Client: The target is a DUF1579 domain-containing protein from a Planctomycetaceae bacterium: MKMMRLLILAAFLLTSATGFSNASAEDLSGAWKGTWSNSNNRHTGPLRGRFIALNDSQYRAIFRGRFFGILPFRYAVVLDAAEQEDGSIRLRGSTFVSRLYGTFDYDATVRDGHFESTYTSSRFEGTFSMDRRSTRRK

The starting minibinder is: QSESEKEKPDSFAAEMIAQASSEDEDEEKLPVKVDGFVWEFPLSDFGDGIDSPEEKEALRKRLQSALRELLREERELLREQ

The two are predicted to dock like this:
Amino acid sequence: MKMMRLLILAAFLLTSATGFSNASAEDLSGAWKGTWSNSNNRHTGPLRGRFIALNDSQYRAIFRGRFFGILPFRYAVVLDAAEQEDGSIRLRGSTFVSRLYGTFDYDATVRDGHFESTYTSSRFEGTFSMDRRSTRRK
Amino acid sequence: QSESEKEKPDSFAAEMIAQASSEDEDEEKLPVKVDGFVWEFPLSDFGDGIDSPEEKEALRKRLQSALRELLREERELLREQ
Repeated sequence: MKMMRLLILAAFLLTSATGFSNASAEDLSGAWKGTWSNSNNRHTGPLRGRFIALNDSQYRAIFRGRFFGILPFRYAVVLDAAEQEDGSIRLRGSTFVSRLYGTFDYDATVRDGHFESTYTSSRFEGTFSMDRRSTRRK
Repeated sequence: QSESEKEKPDSFAAEMIAQASSEDEDEEKLPVKVDGFVWEFPLSDFGDGIDSPEEKEALRKRLQSALRELLREERELLREQ
């Protein structure tokens, strides 16, 4: 009696913990749409994003956007994800851009289907702001 | 490999554009020359309606003008700071 109940509880606990983690990570999936801005020159533009889970705590973020409404850019960065006490997900990462500009730091929060990030370096800063697009069924 | 001095200007915008033009060899790319450097833009980034040589040339000119303006603005900001 005790041994069989212990096995069931252990299996249930493992499944529940894994399921909760996967549910939180899945909120980052899908297509994201919004805007980018650069605080130094006040330019803004359209932004699209997608997050690919690399493991339980890391995503590859792929951003696509346009300068002046026409010049396409694509940018990828690995972000470390951590659930915060208020239920939001914090995403942080860094990437080397060039010797002149050094490393850009990204600090983002995902809450209620909204992604908001700053990007900063020694010379530049700005924001990414996106909402998760609703999935449409045909 | 490296074209002679393919070192594009150090630029945040240029680096992000370079990452957009990375490794999709299956896709037609539109070459655009600015300041002695060649920038390649995948045609798929501009929708399905760009098929004729005239449409591609018009796009090339618009991209060239926009890229030249972007690089000039970034350089001005760096000089002011």

Where do they meet?

Consultant: Mainly on the target's strands, at greasy Phe67, Ile70, Leu71, Pro72 and Phe73 and loop residue Phe68. Arg66 and Arg74 lie alongside, and Val97, Leu100 and Tyr101 form another patch. All structures and binding effects here are computed, not measured. Each trial is compared with the parent sequence, the best design so far.

Client: What happens to binding with Phe46Tyr?

Consultant: It probably stays level. This binder loop residue still rests on target Ile70 and Pro72, adding contact with Arg66 and a hydrogen bond to Ile70's backbone. The hydroxyl seems tolerated but unrewarded, so Phe46 stays.

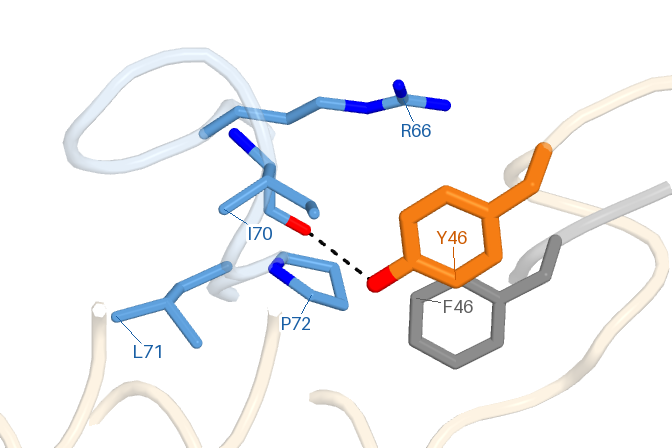
Phe46Tyr beside target Arg66, Ile70, Leu71 and Pro72, with the old side chain gray, the new orange and the target blue. These views use one predicted model apiece and draw its polar contacts as dashes; some don't hold up in repeat predictions, and the text doesn't count them.

Client: Explain what Phe12Asp with Leu77Phe does.

Consultant: The pair is predicted to impair binding. In the binder's first helix, position 12 trades contact with target Val97 for hydrogen bonds to Ser98 and Leu100's backbone. In its second helix, Phe77 newly reaches target Arg99 and Leu100. Polar bonds may poorly replace a greasy ring, though either edit could be responsible.

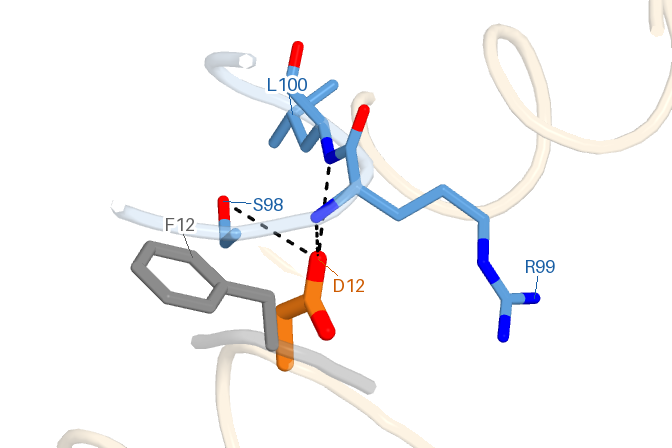
Phe12Asp with target Ser98, Arg99 and Leu100.

Client: Is Phe12Pro with Ala66Pro better, worse or a tie?

Consultant: Worse, the prediction says. Binder Pro12 loses target Val97, and the pose shifts, although Pro66 in the second helix adds target Phe68 and Ile70 to its Leu71 contact. Proline lacks the backbone hydrogen a helix needs, so both helices may suffer.

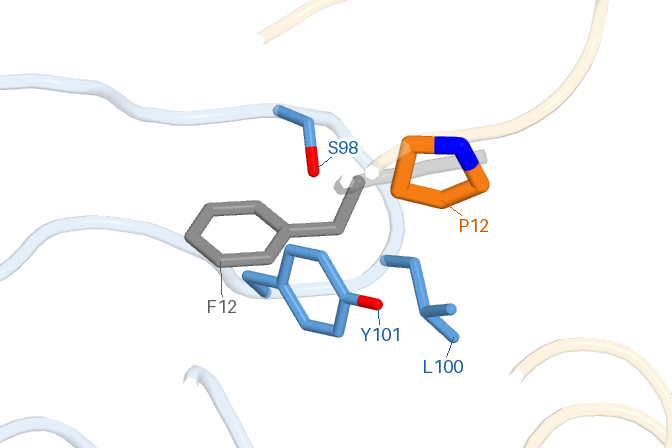
Phe12Pro with target Ser98, Leu100 and Tyr101.

Client: What happens with Asp45Glu and Asp51Glu?

Consultant: Binding probably improves, and this becomes the parent sequence. Both sit in binder loops. Longer Glu45 keeps its backbone hydrogen bond to target Arg66 and its Pro72 contact, and adds a salt bridge to Arg66. Position 51 makes no lasting contact either way, but the pairing leaves the credit unsettled.

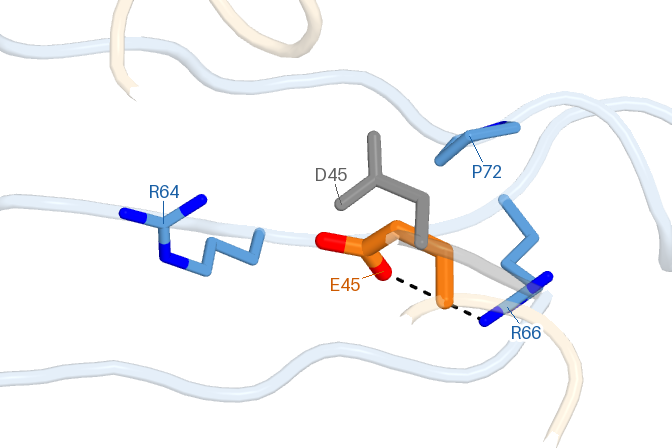
Asp45Glu with target Arg64, Arg66 and Pro72.

Client: What do Phe46Met and Glu74Ala do?

Consultant: They are expected to impair binding greatly. Binder Met46 holds target Pro72 but loses Ile70, while Ala74, in the second helix, only grazes target Tyr101, where glutamate rested. Binder Met16 also leaves target Phe67. Thinner coverage of both patches may explain the drop.

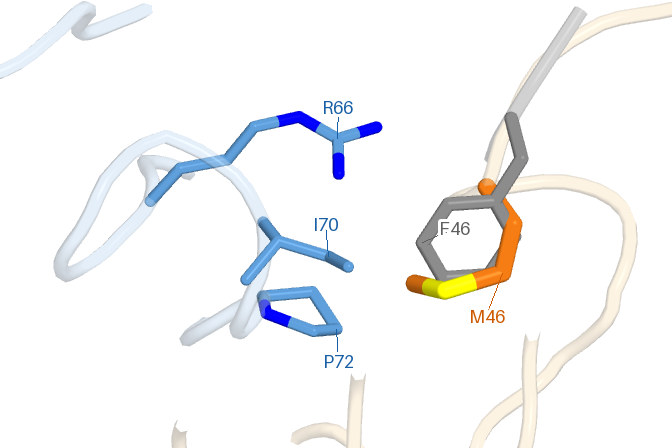
Phe46Met with target Arg66, Ile70 and Pro72.

Client: How would you tag Phe12Arg with Glu80Asp?

Consultant: Predicted worse. Binder Arg12 keeps target Val97, reaches Phe104 and hydrogen-bonds to Tyr106, but gives up Tyr101. Near the binder's end, shorter Asp80 loses the salt bridge to target Arg123. A charge among aromatic rings may be costly, though neither edit is isolated.

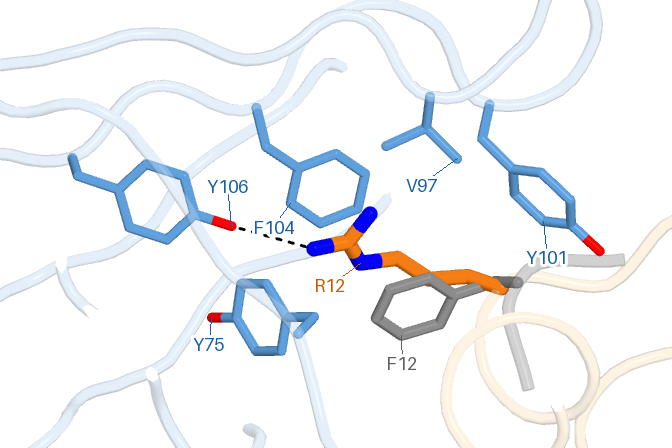
Phe12Arg with target Val97, Tyr101, Phe104 and Tyr106.

Client: What becomes of binding with Ile17Val?

Consultant: It probably holds steady. In the binder's first helix, valine covers target Phe67 and Leu71 as isoleucine does, so the extra carbon appears dispensable. The parent sequence keeps Ile17.

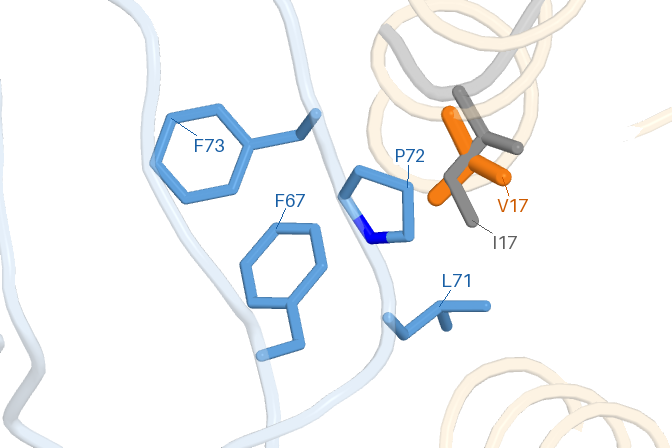
Ile17Val with target Phe67, Leu71, Pro72 and Phe73.

Client: Explain the effect of Glu45Asp with Glu74Gln.

Consultant: They weaken predicted binding. Binder Asp45 keeps its backbone bond to target Arg66 but loses the salt bridge and Pro72. Gln74 hydrogen-bonds to target Tyr101 and touches Leu100, while binder Met16 and Ile17 leave target Phe67. Aspartate may be too short, but the blame could be shared.

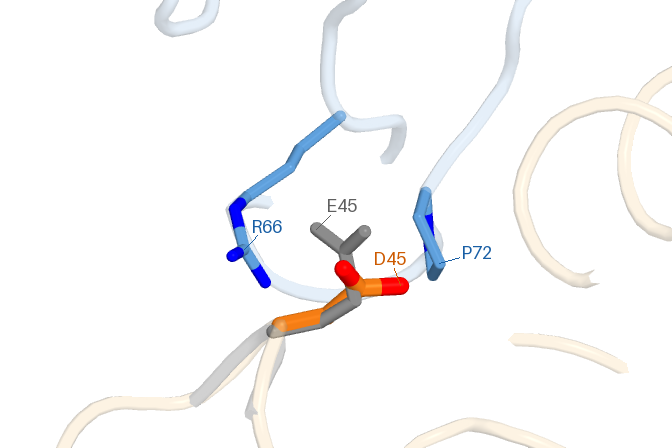
Glu45Asp with target Arg66 and Pro72.

Client: Better, worse or tie for Glu69Asp?

Consultant: A predicted tie, so Glu69 stays. The shorter side chain in the binder's second helix only brushes target Phe68, suggesting that glutamate's contact with that ring contributes little.

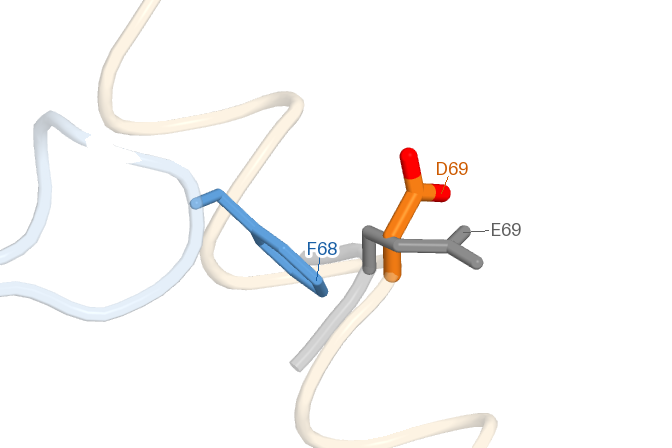
Glu69Asp with target Phe68.

Client: What happens when the binder carries Phe41Val and Leu70Gln?

Consultant: Binding probably deteriorates sharply. On the binder's second strand, Val41 keeps target Pro72 but loses Leu71. In the second helix, Leu70 spans target Phe67, Phe68 and Leu71, whereas Gln70 retains only Phe68. Both edits withdraw hydrophobic cover from target Leu71, a plausible cause.

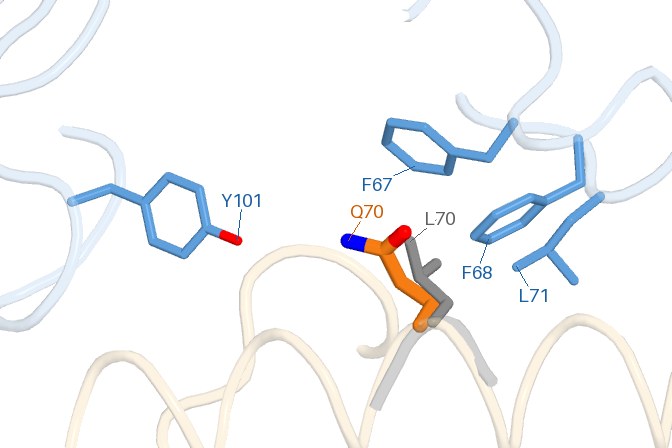
Leu70Gln with target Phe67, Phe68, Leu71 and Tyr101.

Client: What does Leu70Ser with Glu74Trp do?

Consultant: It severely impairs modelled binding. No reliable pose emerges, so the new contacts are unknown. Small, polar serine is unlikely to replace binder Leu70 against target Phe67, Phe68 and Leu71, and tryptophan might crowd target Tyr101.

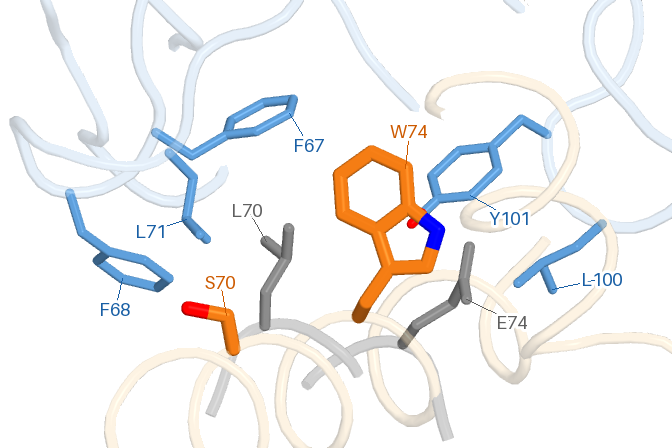
Leu70Ser and Glu74Trp, overlaid on the earlier pose, with target Phe67, Phe68, Leu71 and Tyr101.

Client: Your tag for Asp10Asn with Leu70Glu?

Consultant: Far worse, by prediction. Binder loop position 10 loses only a faint touch on target Ser98 and Arg99. Glu70 keeps target Phe67 and Phe68 but drops Leu71. Placing a charge against those rings seems the likelier problem.

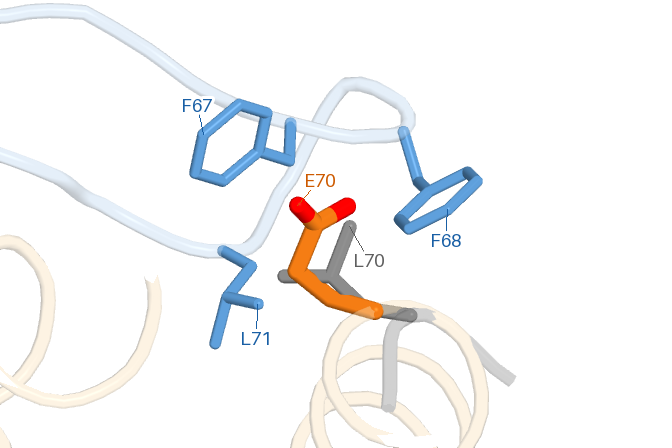
Leu70Glu with target Phe67, Phe68 and Leu71.

Client: How does binding respond to Glu45Leu?

Consultant: It probably stays level, and Glu45 remains. Binder Leu45 keeps the backbone bond to target Arg66 and the Pro72 contact without any salt bridge. The bridge therefore looks optional, and side-chain bulk may matter more than charge.

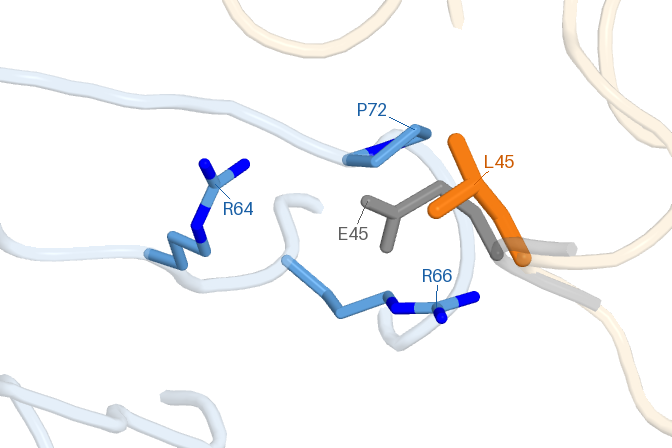
Glu45Leu with target Arg64, Arg66 and Pro72.

Client: Explain what Leu63Phe does.

Consultant: It is predicted to impair binding badly. From the binder's second helix, the ring adds target Leu71 and Pro72 to leucine's Ile70 contact, but binder Met16 loses target Phe67. The new contacts don't explain the drop; perhaps the bulk disturbs neighboring packing.

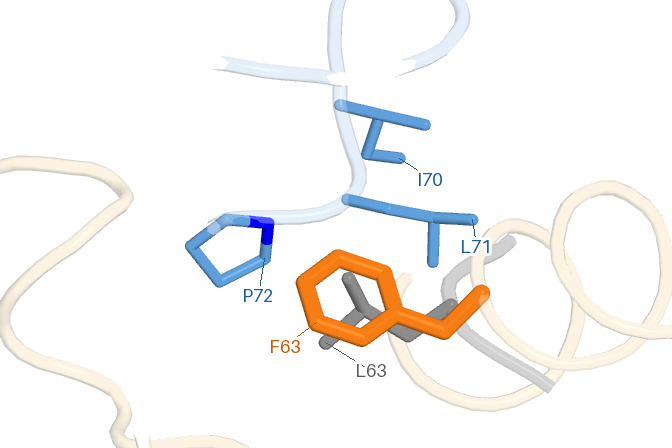
Leu63Phe with target Ile70, Leu71 and Pro72.

Client: Where does Phe41Tyr fall?

Consultant: Worse, as modelled. Binder Tyr41 still meets target Leu71 and Pro72, but contacts lapse elsewhere, including binder Met16 with target Phe67. The hydroxyl may fit poorly in this greasy spot.

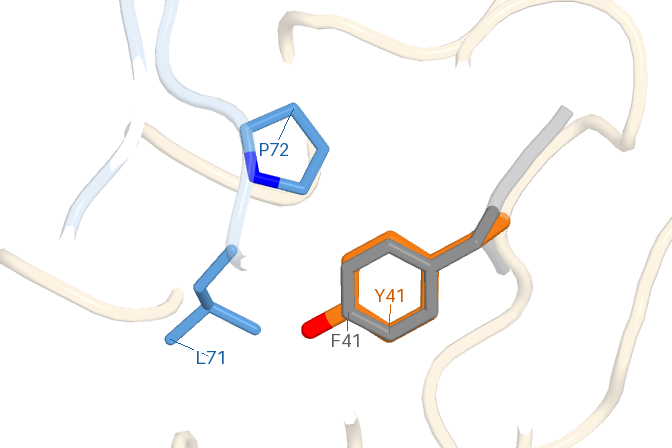
Phe41Tyr with target Leu71 and Pro72.

Client: What happens with Ala20Met and Ala66Lys?

Consultant: Binding probably deteriorates. In the binder's first helix, Met20 adds target Arg74 to Pro72 and Phe73. Binder Lys66 adds target Ile70 to Phe68 and Leu71. Binder Met16 again leaves target Phe67, so one or both larger side chains may crowd a close fit.

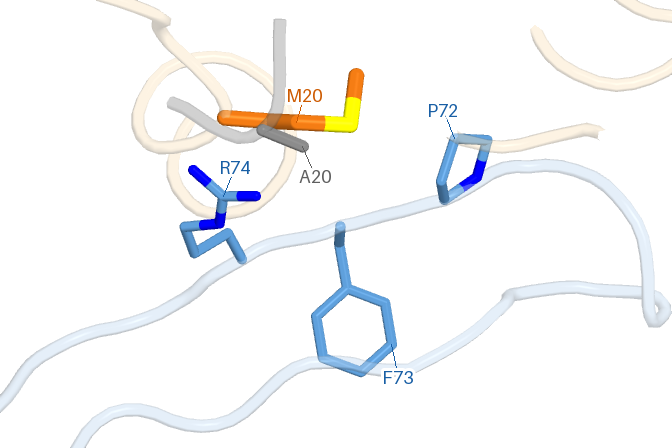
Ala20Met with target Pro72, Phe73 and Arg74.

Client: What does Ser21Ile do?

Consultant: It enhances predicted binding and is carried forward. Serine, in the binder's first helix, has no stable target contact, and isoleucine just skims target Pro72, which hardly explains the gain. The effect may be indirect: binder Phe12 gains target Phe104 and a backbone bond to Tyr101, and binder Glu73 hydrogen-bonds to target His43.

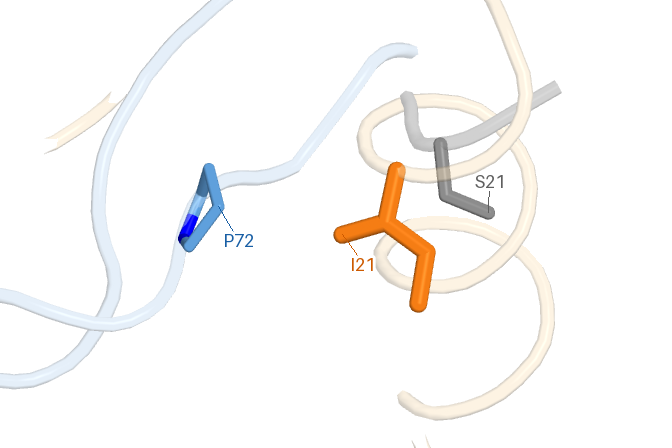
Ser21Ile with target Pro72.

Client: Which design is best overall?

Consultant: The one carrying Ser21Ile, Asp45Glu and Asp51Glu, predicted with a confident interface to bind far better than the start: QSESEKEKPDSFAAEMIAQAISEDEDEEKLPVKVDGFVWEFPLSEFGDGIESPEEKEALRKRLQSALRELLREERELLREQ

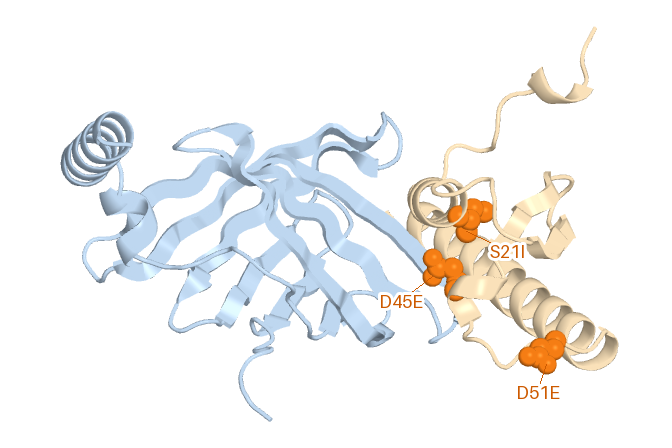
The final complex, with the target pale blue, the binder pale orange and the changed side chains as orange spheres.

Client: So what does this target want from a binder?

Consultant: The predictions favor close hydrophobic cover from target Phe67 to Phe73. On the binder, that means Leu70, Phe41, Leu63, Met16, isoleucine or valine at 17, and phenylalanine or tyrosine at 46. Every variant that loses binder Met16's contact with target Phe67 fares worse. Binder Phe12 covers target Val97, Tyr101 and Phe104, with Glu74 and Leu78 also on Tyr101. At the edge, the predictions favor isoleucine at binder position 21 and glutamate or leucine at 45.

They disfavor phenylalanine at binder position 63 and tyrosine at 41. On the less certain evidence of paired edits, also avoid polar residues at 70, charges at 12, helix prolines, and enlarging Ala20 and Ala66. Extra contacts alone do not promise better predicted binding.